Designing a minibinder against Bacillus cereus 3-hydroxyanthranilate 3,4-dioxygenase

Target sequence: MSKTLQSFNLLKWIDENKELLKPPVNNKVIWQDSEFIAMILGGPNRRRDFHVDPSDEFFYQIKGECYVECITEEGKREVVTVKEGDVFMLPAMVPHSPHRVANTYGLVIERKRSQGELEDFVWFCDECNHEMHRVRVQLSDIEKQVKEAIHSFNSNKEIRACKNCGHIMPEEVEEWKCE

Starting minibinder: MSPFARHYSAVASRLLAEPRVTETTPLKARFIVVDAERDGVSLEELRFFDRDGNEIEDEGERRRRIAAVAELAA

The predicted pose of the binder on its target:
């Protein structure tokens, strides 16, 4: 029987792969040859960047809770708590930043991107919500692209100084460097 | 067409291809319009694609779809 026509136990897979679900990696794509991108995400995740994704994002918390910080159309921050066992559909184009603590696990499903679609990593000022920095990519290697975006934010203190209120943002956490 | 215009054309086309208008449809439209304006993309530049990925070349239909996006975002 072909391996492509088989199921696997996700909870067992998580247990067997938990080192991939901690820093520095934090996540793992579990289906690579599909119209969907299915990922298991662990914690901790304390990044401050927001993602603007042309795909809807489906969230399901397998263990523990995730806090999805969103930017409303009014420019305000709101947090969606996705409790263990909850599902949440994040609409496309809504800026969001998931926050996770250690020993939690969630499933996130996105669609494969269409040709021409782009997505953003964006930093907003902690004090006044002014947009400080935006990196736009065509999705190809998300891990590399995120690392490069974080580097661009961290490399220049002028970028981290809010032009609206003067607040200096801290450097973004580089999870791949965490012990 | 610029990469930004191509991007907003793609996301707007997918929005209008959704089978139903729900409470999230206007939200997505508003972000699309605001983000396109920030990036210097006029709605008049948008090109639309049907569910099969074929470009809609009829100018009247293209303008109706521009109007639909704008109405959703209103």
């Amino acid at each position: 029987m072909s391996k492509t026509l088989q199921s696997f136990n996700l909870l067992k897979w998580i247990d067997e792969n938990k080192e991939l679900l901690k820093p520095p990696v934090n996540n793992k794509v579990i289906w690579q040859d599909s119209e969907f991108i299915a990922m298991i995400l662990g914690g901790p995740n304390r990044r401050r960047d927001f993602h603007v994704d042309p795909s809807d994002e489906f969230f399901y918390q397998i263990k523990g809770e995730c806090y999805v910080e969103c930017i409303t159309e009014e420019g305000k921050r709101e947090v969606v708590t996705v409790k263990e066992g909850d599902v949440f559909m994040l609409p496309a184009m809504v800026p969001h930043s998931p926050h996770r603590v250690a020993n939690t696990y969630g499933l996130v499903i996105e669609r494969k991107r269409s040709q021409g679609e782009l997505e953003d990593f964006v930093w907003f000022c902690d004090e006044c919500n002014h947009e400080m920095h935006r990196v736009r990519v065509q999705l190809s290697d998300i891990e590399k692209q995120v690392k490069e975006a974080i580097h661009s934010f961290n490399s220049n203190k002028e970028i981290r100084a809010c032009k609206n209120c003067g607040h200096i943002m801290p450097e973004e956490v580089e999870e791949w460097k965490c012990e | 067409m610029s990469p930004f215009a191509r991007h907003y054309s793609a996301v707007a086309s997918r929005l209008l291809a959704e089978p139903r208008v729900t409470e999230t449809t206007p939200l997505k439209a508003r972000f699309i319009v605001v983000d396109a304006e920030r990036d210097g993309v006029s709605l008049e530049e948008l090109r639309f694609f049907d569910r099969d990925g074929n470009e809609i070349e009829d100018e009247g239909e293209r303008r109706r779809r521009i109007a639909a996006v704008a109405e959703l975002a209103a």

All structures and outcomes described here are predictions from a structural model, and none has been checked by experiment.

1. The first design puts arginine in place of Val34, on the binder's second helix, and the modelled interface improves. Valine makes no lasting contact with the target, whereas arginine reaches a loop and hydrogen-bonds to the backbone of the target's Glu73. That extra reach, ending in a hydrogen-bond donor, probably accounts for the gain. This design becomes the running best.

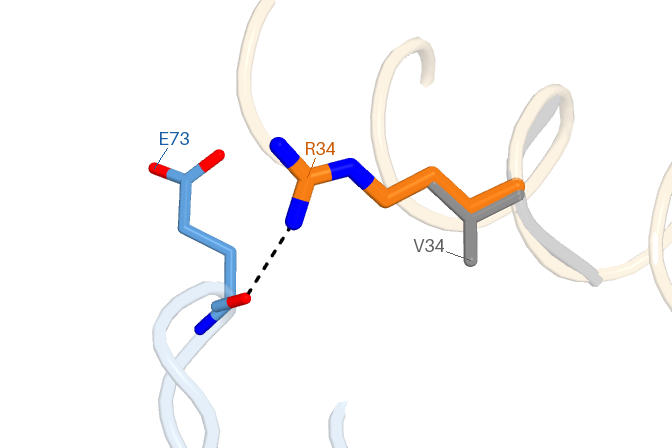
Arginine in place of Val34 beside the target's Glu73, with the old side chain gray, the new one orange and target residues blue. Dashes in these pictures mark polar contacts in a single prediction; a bond that most other predictions lack is treated as absent in the text.

2. With glutamate in place of Phe4 on the first helix and tyrosine in place of Phe31 on the second, the modelled interface improves again. Phe4 lay against the target's Leu118 and Arg136, while glutamate only grazes Arg136. Tyr31 keeps the ring's packing against the target's Glu73, Met93, Val94 and Pro95 and adds hydrogen bonds to the backbone of Ile71 and Glu73. Its hydroxyl is a tempting explanation, but the effects of the two substitutions cannot be separated. Both are carried forward.

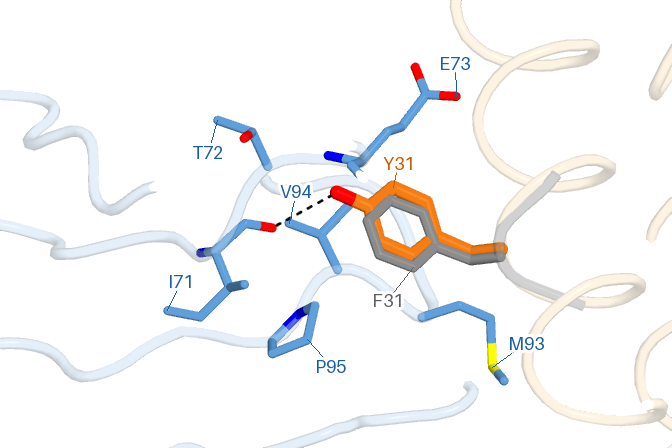
Tyrosine in place of Phe31, with the target's Ile71, Glu73, Met93, Val94 and Pro95.

3. Histidine in place of Arg34 and valine in place of Arg38, both on the second helix, make the modelled interface deteriorate sharply. Arg34, which by now only brushes the target's Thr72 and Glu73, and Arg38, which sits near its like-charged Arg134 and Arg136, both give way to residues without steady contact. The binder's Tyr8 also loses its hydrogen bond to Arg136. That loss may outweigh any relief from charge repulsion, though neither substitution can be singled out. Both arginines stay.

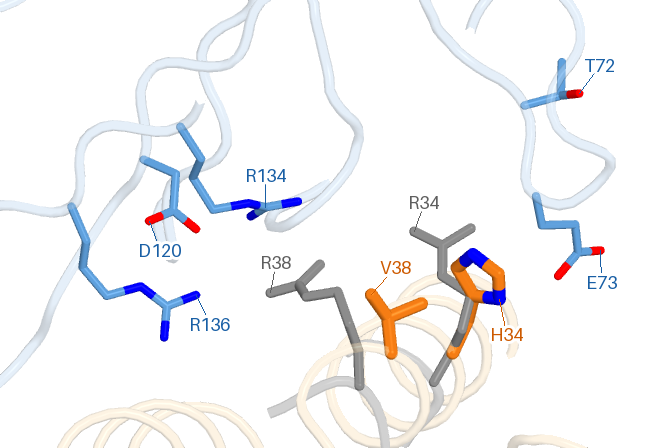
Histidine in place of Arg34 and valine in place of Arg38, with the target's Thr72, Glu73, Asp120, Arg134 and Arg136.

4. This design has methionine in place of His7 on the first helix and arginine in place of Lys28 on the second. The modelled interface deteriorates severely, to the point that the binder can no longer be placed with confidence. In the running best, His7 rests against the target's Leu118 and hydrogen-bonds to its backbone, while Lys28 forms a salt bridge with the target's Asp56 and lies along Pro91 and Ala92. Methionine cannot supply histidine's polar ring, but there are no reliable new contacts from which to assign a cause. Neither substitution is kept.

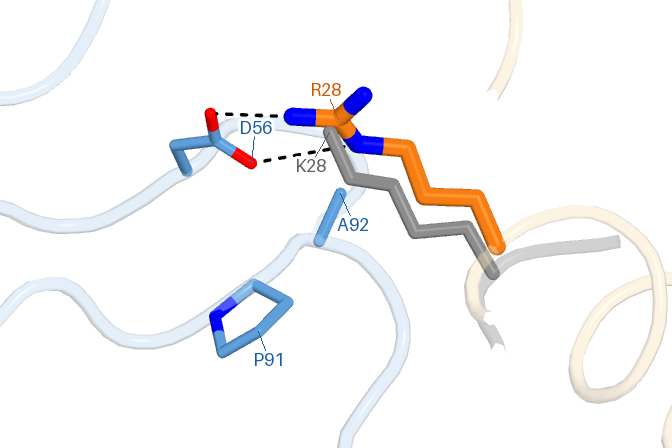
Arginine in place of Lys28, with the target's Asp56, Pro91 and Ala92.

5. Histidine in place of Asp39, on the second helix, leaves the modelled interface essentially unchanged. The salt bridge to the target's Arg136 gives way to packing against Arg134 and Arg136. Elsewhere, the binder's Arg34 regains its backbone hydrogen bond to the target's Glu73, and the binder's Asp35 settles against the target's Met93. The salt bridge thus seems replaceable when other contacts compensate. The running best keeps Asp39.

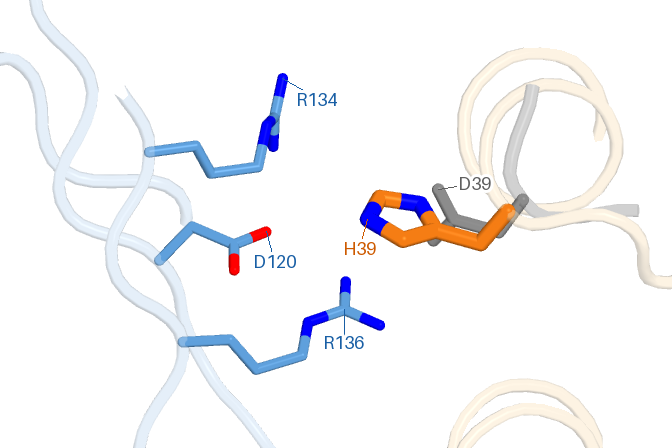
Histidine in place of Asp39, with the target's Asp120, Arg134 and Arg136.

6. Serine goes in place of Glu4 on the first helix and arginine in place of Pro26 on the second, and the modelled interface improves. Where glutamate hardly met the target's Arg136, the small serine hydrogen-bonds to it. Position 26 has no persistent target contact before or after, so any contribution there is presumably indirect, perhaps through the helix itself. The credit cannot be divided, and both substitutions join the running best.

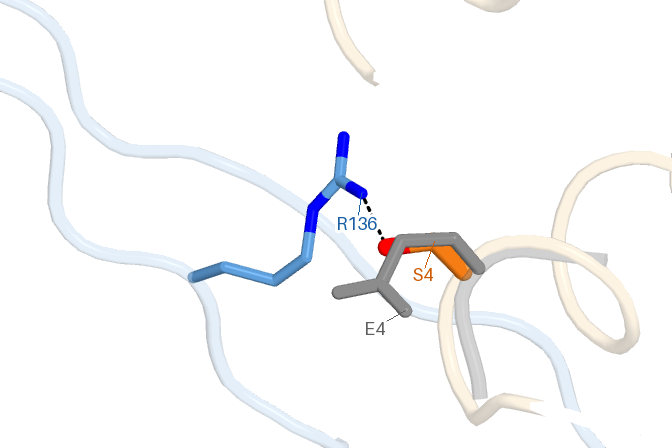
Serine in place of Glu4, with the target's Arg136.

7. The modelled interface holds level with leucine in place of Arg34 and glutamine in place of Asp35, neighbours on the second helix. Leucine packs against the target's Glu73 instead of bonding to its backbone. Glutamine hydrogen-bonds to the backbone of the target's Met93, where aspartate only skimmed Met93 and Val52. The binder's Val11 also meets Met93, while its Arg38 loses a salt bridge that it makes with the target's Asp120 in the running best. Gains and losses appear to cancel, and the pair is not adopted.

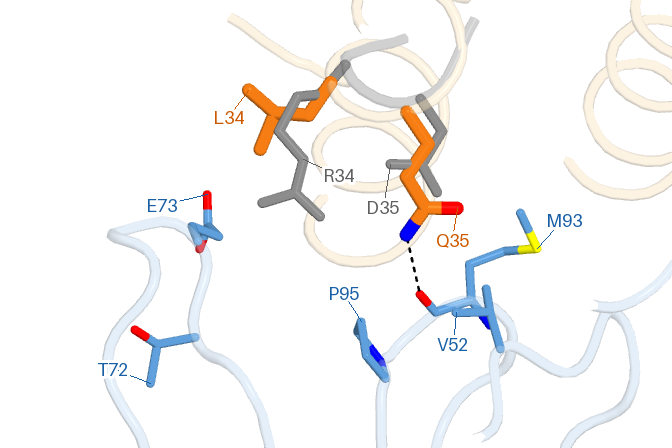
Leucine in place of Arg34 and glutamine in place of Asp35, with the target's Val52, Thr72, Glu73 and Met93.

8. On the first helix, histidine in place of Arg6 and tryptophan in place of Val11 cause the modelled interface to deteriorate markedly. His6 lies against the target's Gly116, as arginine did. Valine was in light contact with the target's Pro54, Met93 and Glu117; tryptophan presses on Asp53, Pro54 and Met93, and the bridge from the binder's Arg38 to the target's Asp120 disappears. The indole may be too bulky for the space between the proteins, although it is not tested alone. The design is set aside.

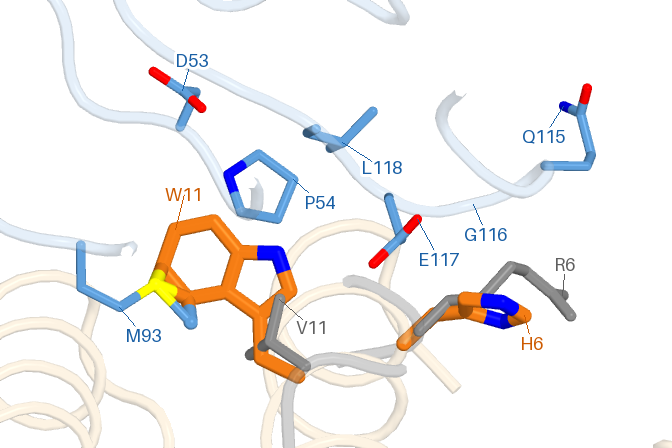
Histidine in place of Arg6 and tryptophan in place of Val11, with the target's Asp53, Pro54, Met93, Gly116 and Glu117.

9. Next come methionine in place of Lys28 and asparagine in place of Asp39, both on the second helix, and the modelled interface deteriorates. Methionine preserves the packing on the target's Pro91 and Ala92 but cannot pair with Asp56. Asparagine gives up the salt bridge to the target's Arg136, and the binder's Arg38 parts from the target's Asp120, despite some added packing elsewhere. Since histidine was tolerated at position 39, the missing lysine charge is the likelier cause. Lys28 and Asp39 remain.

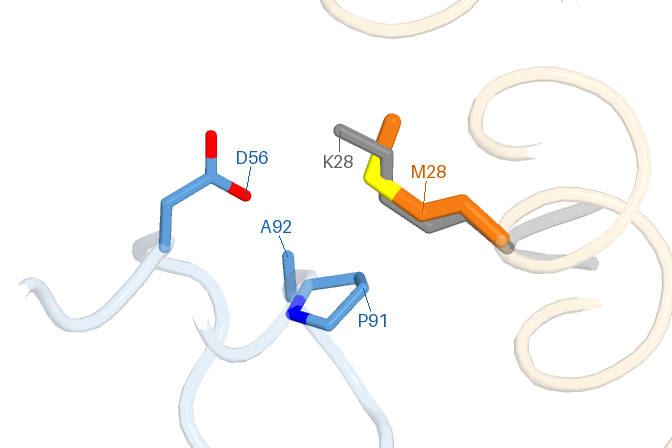
Methionine in place of Lys28, with the target's Asp56, Pro91 and Ala92.

10. Alanine in place of Arg34, together with lysine in place of Arg38, makes no real difference to the modelled interface. Alanine is too short to reach the target's Glu73. Lysine, a turn further along the second helix, bridges to the target's Glu131 instead of Asp120 and stays near the like-charged Arg134. A long positive side chain at position 38 can apparently find either acid, and Arg34 is dispensable in this combination. The running best stands.

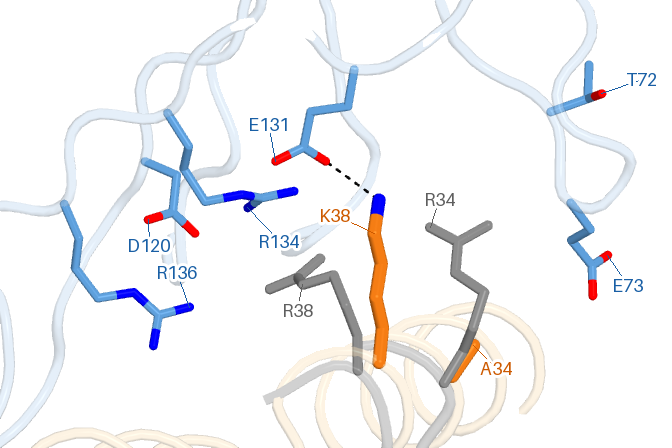
Alanine in place of Arg34 and lysine in place of Arg38, with the target's Glu73, Asp120, Glu131, Arg134 and Arg136.

11. With aspartate in place of Ser4 and phenylalanine in place of Arg14, both on the first helix, the modelled interface is much as before. Asp4 turns the hydrogen bond with the target's Arg136 into a salt bridge. Phe14 still packs on the target's Arg111 and removes the neighbouring like charge, but it forfeits a hydrogen bond to the target's Ser114. The better charge matching yields no net gain, and neither substitution is retained.

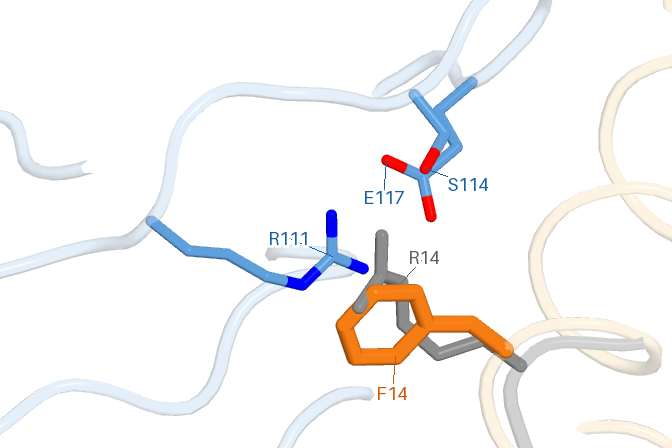
Phenylalanine in place of Arg14, with the target's Arg111, Ser114 and Glu117.

12. Alanine takes the place of Arg14 on the first helix and glutamate the place of Asp39 on the second; the modelled interface neither improves nor deteriorates. Glutamate maintains the salt bridge to the target's Arg136. Alanine loses the bond to the target's Ser114 and scarcely reaches Arg111, while the binder's Ala10 and Val11 pick up packing on the target's Glu117 and Pro54, respectively. Arg14 therefore seems to add little overall, perhaps because repulsion offsets its contacts. The running best is unchanged.

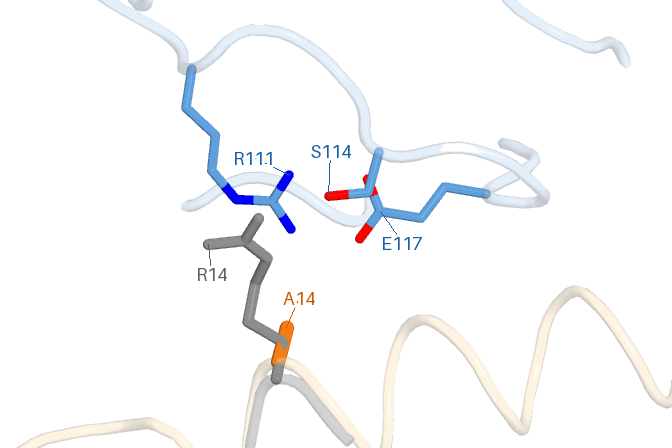
Alanine in place of Arg14, with the target's Arg111, Ser114 and Glu117.

13. Leucine in place of Arg6, on the first helix, leaves the modelled interface about where it was. Both side chains lie against the target's Gly116, a contact that seems to need no charge. This tolerance adds to the suspicion that tryptophan was the problem in design 8. Arg6 is kept.

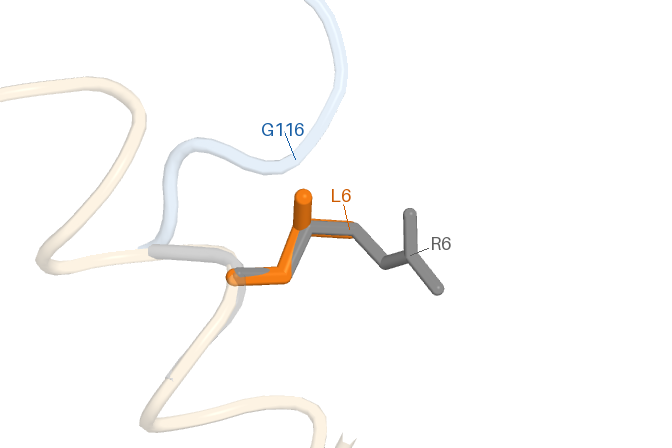
Leucine in place of Arg6, with the target's Gly116.

14. When glutamine stands in place of His7 on the first helix, the modelled interface deteriorates steeply. Yet glutamine keeps both the packing on the target's Leu118 and the hydrogen bond to its backbone, so the local contacts do not explain the result. The losses are on the second helix, where Ile32 leaves the target's Met93 and Arg38 leaves its Asp120. The histidine ring may help set how the whole binder sits, and it stays.

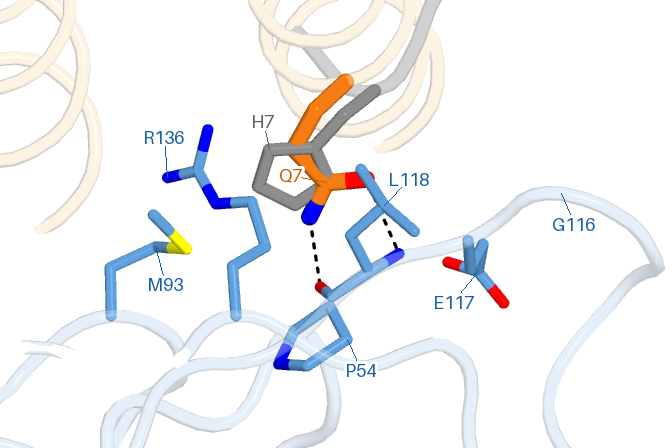
Glutamine in place of His7, with the target's Pro54, Met93, Glu117, Leu118 and Arg136.

15. This design shortens two side chains on the second helix, with valine in place of Leu27 and alanine in place of Asp35. There is no appreciable change in the modelled interface. Valine retains only a trace of leucine's packing on the target's Glu73, and alanine, like aspartate, just skims the target's Met93. Both positions look peripheral, and the running best carries on without these substitutions.

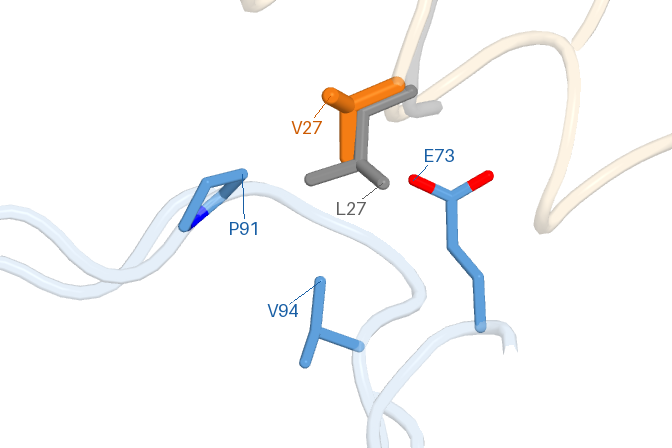
Valine in place of Leu27, with the target's Glu73, Pro91 and Val94.

16. Glutamate in place of Tyr8, on the first helix, makes the modelled interface deteriorate. Tyrosine hydrogen-bonds to the target's Arg136, but glutamate, despite its complementary charge, hardly reaches it. The long, rigid ring probably holds the hydroxyl where a shorter, flexible acid does not settle. Tyr8 is retained.

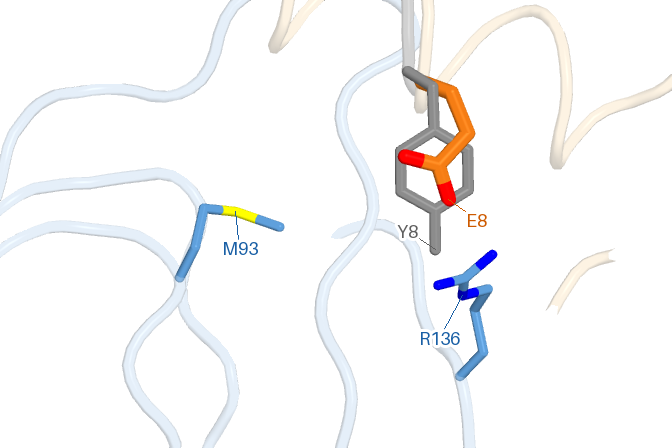
Glutamate in place of Tyr8, with the target's Met93 and Arg136.

17. With glutamine in place of Arg14 on the first helix and phenylalanine in place of Tyr31 on the second, the modelled interface stays on a par with the running best. Glutamine keeps the contacts with the target's Arg111 and Ser114 without the like charge. Phenylalanine loses the hydrogen bonds to the backbone of the target's Ile71 and Glu73 but preserves the ring's packing, and the binder's Ala10 and Val11 gain contacts. Either the hydroxyl matters less than design 2 suggested or these other changes make up for it. Neither substitution is taken up.

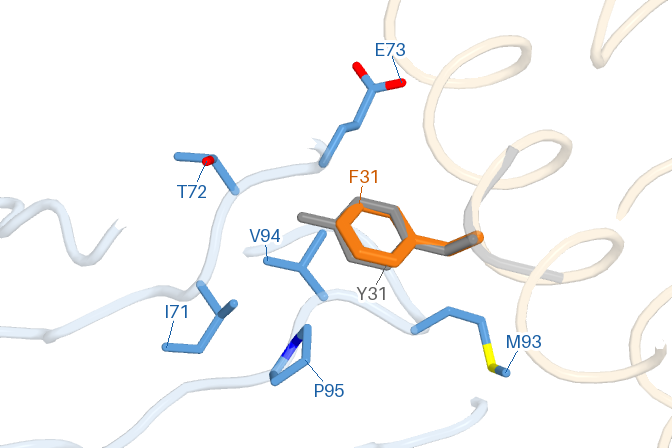
Phenylalanine in place of Tyr31, with the target's Ile71, Glu73, Met93, Val94 and Pro95.

18. Tyrosine in place of His7 on the first helix is combined with arginine in place of Lys28 on the second, and the modelled interface deteriorates. Tyrosine keeps the backbone hydrogen bond to the target's Leu118 and spreads its packing over Glu117, Leu118 and Arg136. Arginine maintains the salt bridge to the target's Asp56 but no longer lies along Pro91 and Ala92. Either could be responsible, given the lost packing and the sensitivity of position 7. Both are dropped.

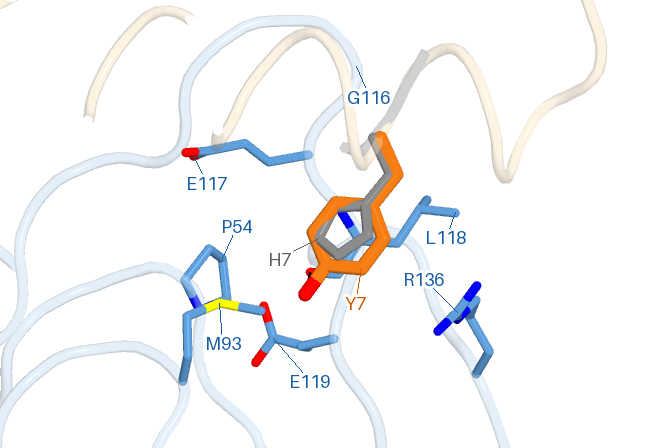
Tyrosine in place of His7, with the target's Glu117, Leu118 and Arg136.

The best design overall is design 6, which carries Ser4, Arg26, Tyr31 and Arg34. Its modelled interface is greatly improved over the start and is predicted with confidence.

Final sequence: MSPSARHYSAVASRLLAEPRVTETTRLKARYIVRDAERDGVSLEELRFFDRDGNEIEDEGERRRRIAAVAELAA

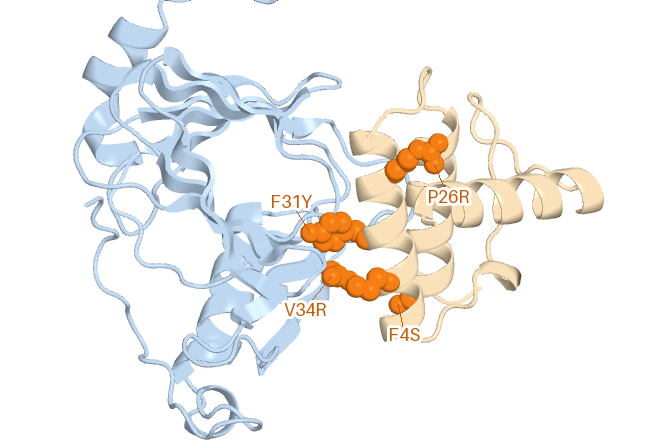
The whole final complex, with the target pale blue, the binder pale orange and the side chains that differ from the start as orange spheres.

On the binder's first helix, the predictions favor histidine at position 7, against the target's Leu118, and tyrosine at position 8, reaching its Arg136. These have the clearest support, since a lone substitution at either makes the modelled interface deteriorate. A short hydrogen-bond acceptor, serine or aspartate, appears to suit position 4 beside the same arginine.

On the second helix, they favor lysine at position 28, which combines a salt bridge to the target's Asp56 with packing on Pro91 and Ala92, although it was only ever changed alongside another residue. Position 31 suits an aromatic ring against the target's Glu73, Met93, Val94 and Pro95, with the hydroxyl possibly optional, and the binder's Ile32 adds packing on Met93. Arginine beats valine at position 34, though leucine and alanine are tolerated in combination. A long positive side chain at 38 can find the target's Asp120 or Glu131, and position 39 accepts an acid or histidine opposite Arg136. Positions 6, 14, 27 and 35 look permissive.

The predictions argue against replacing His7, even with a residue that reproduces its contacts, and against exchanging Tyr8 for an acid on the strength of charge alone. Less directly, they discourage a bulky residue at position 11, removing the charge at 28, and shortening 34 and 38 together to histidine and valine.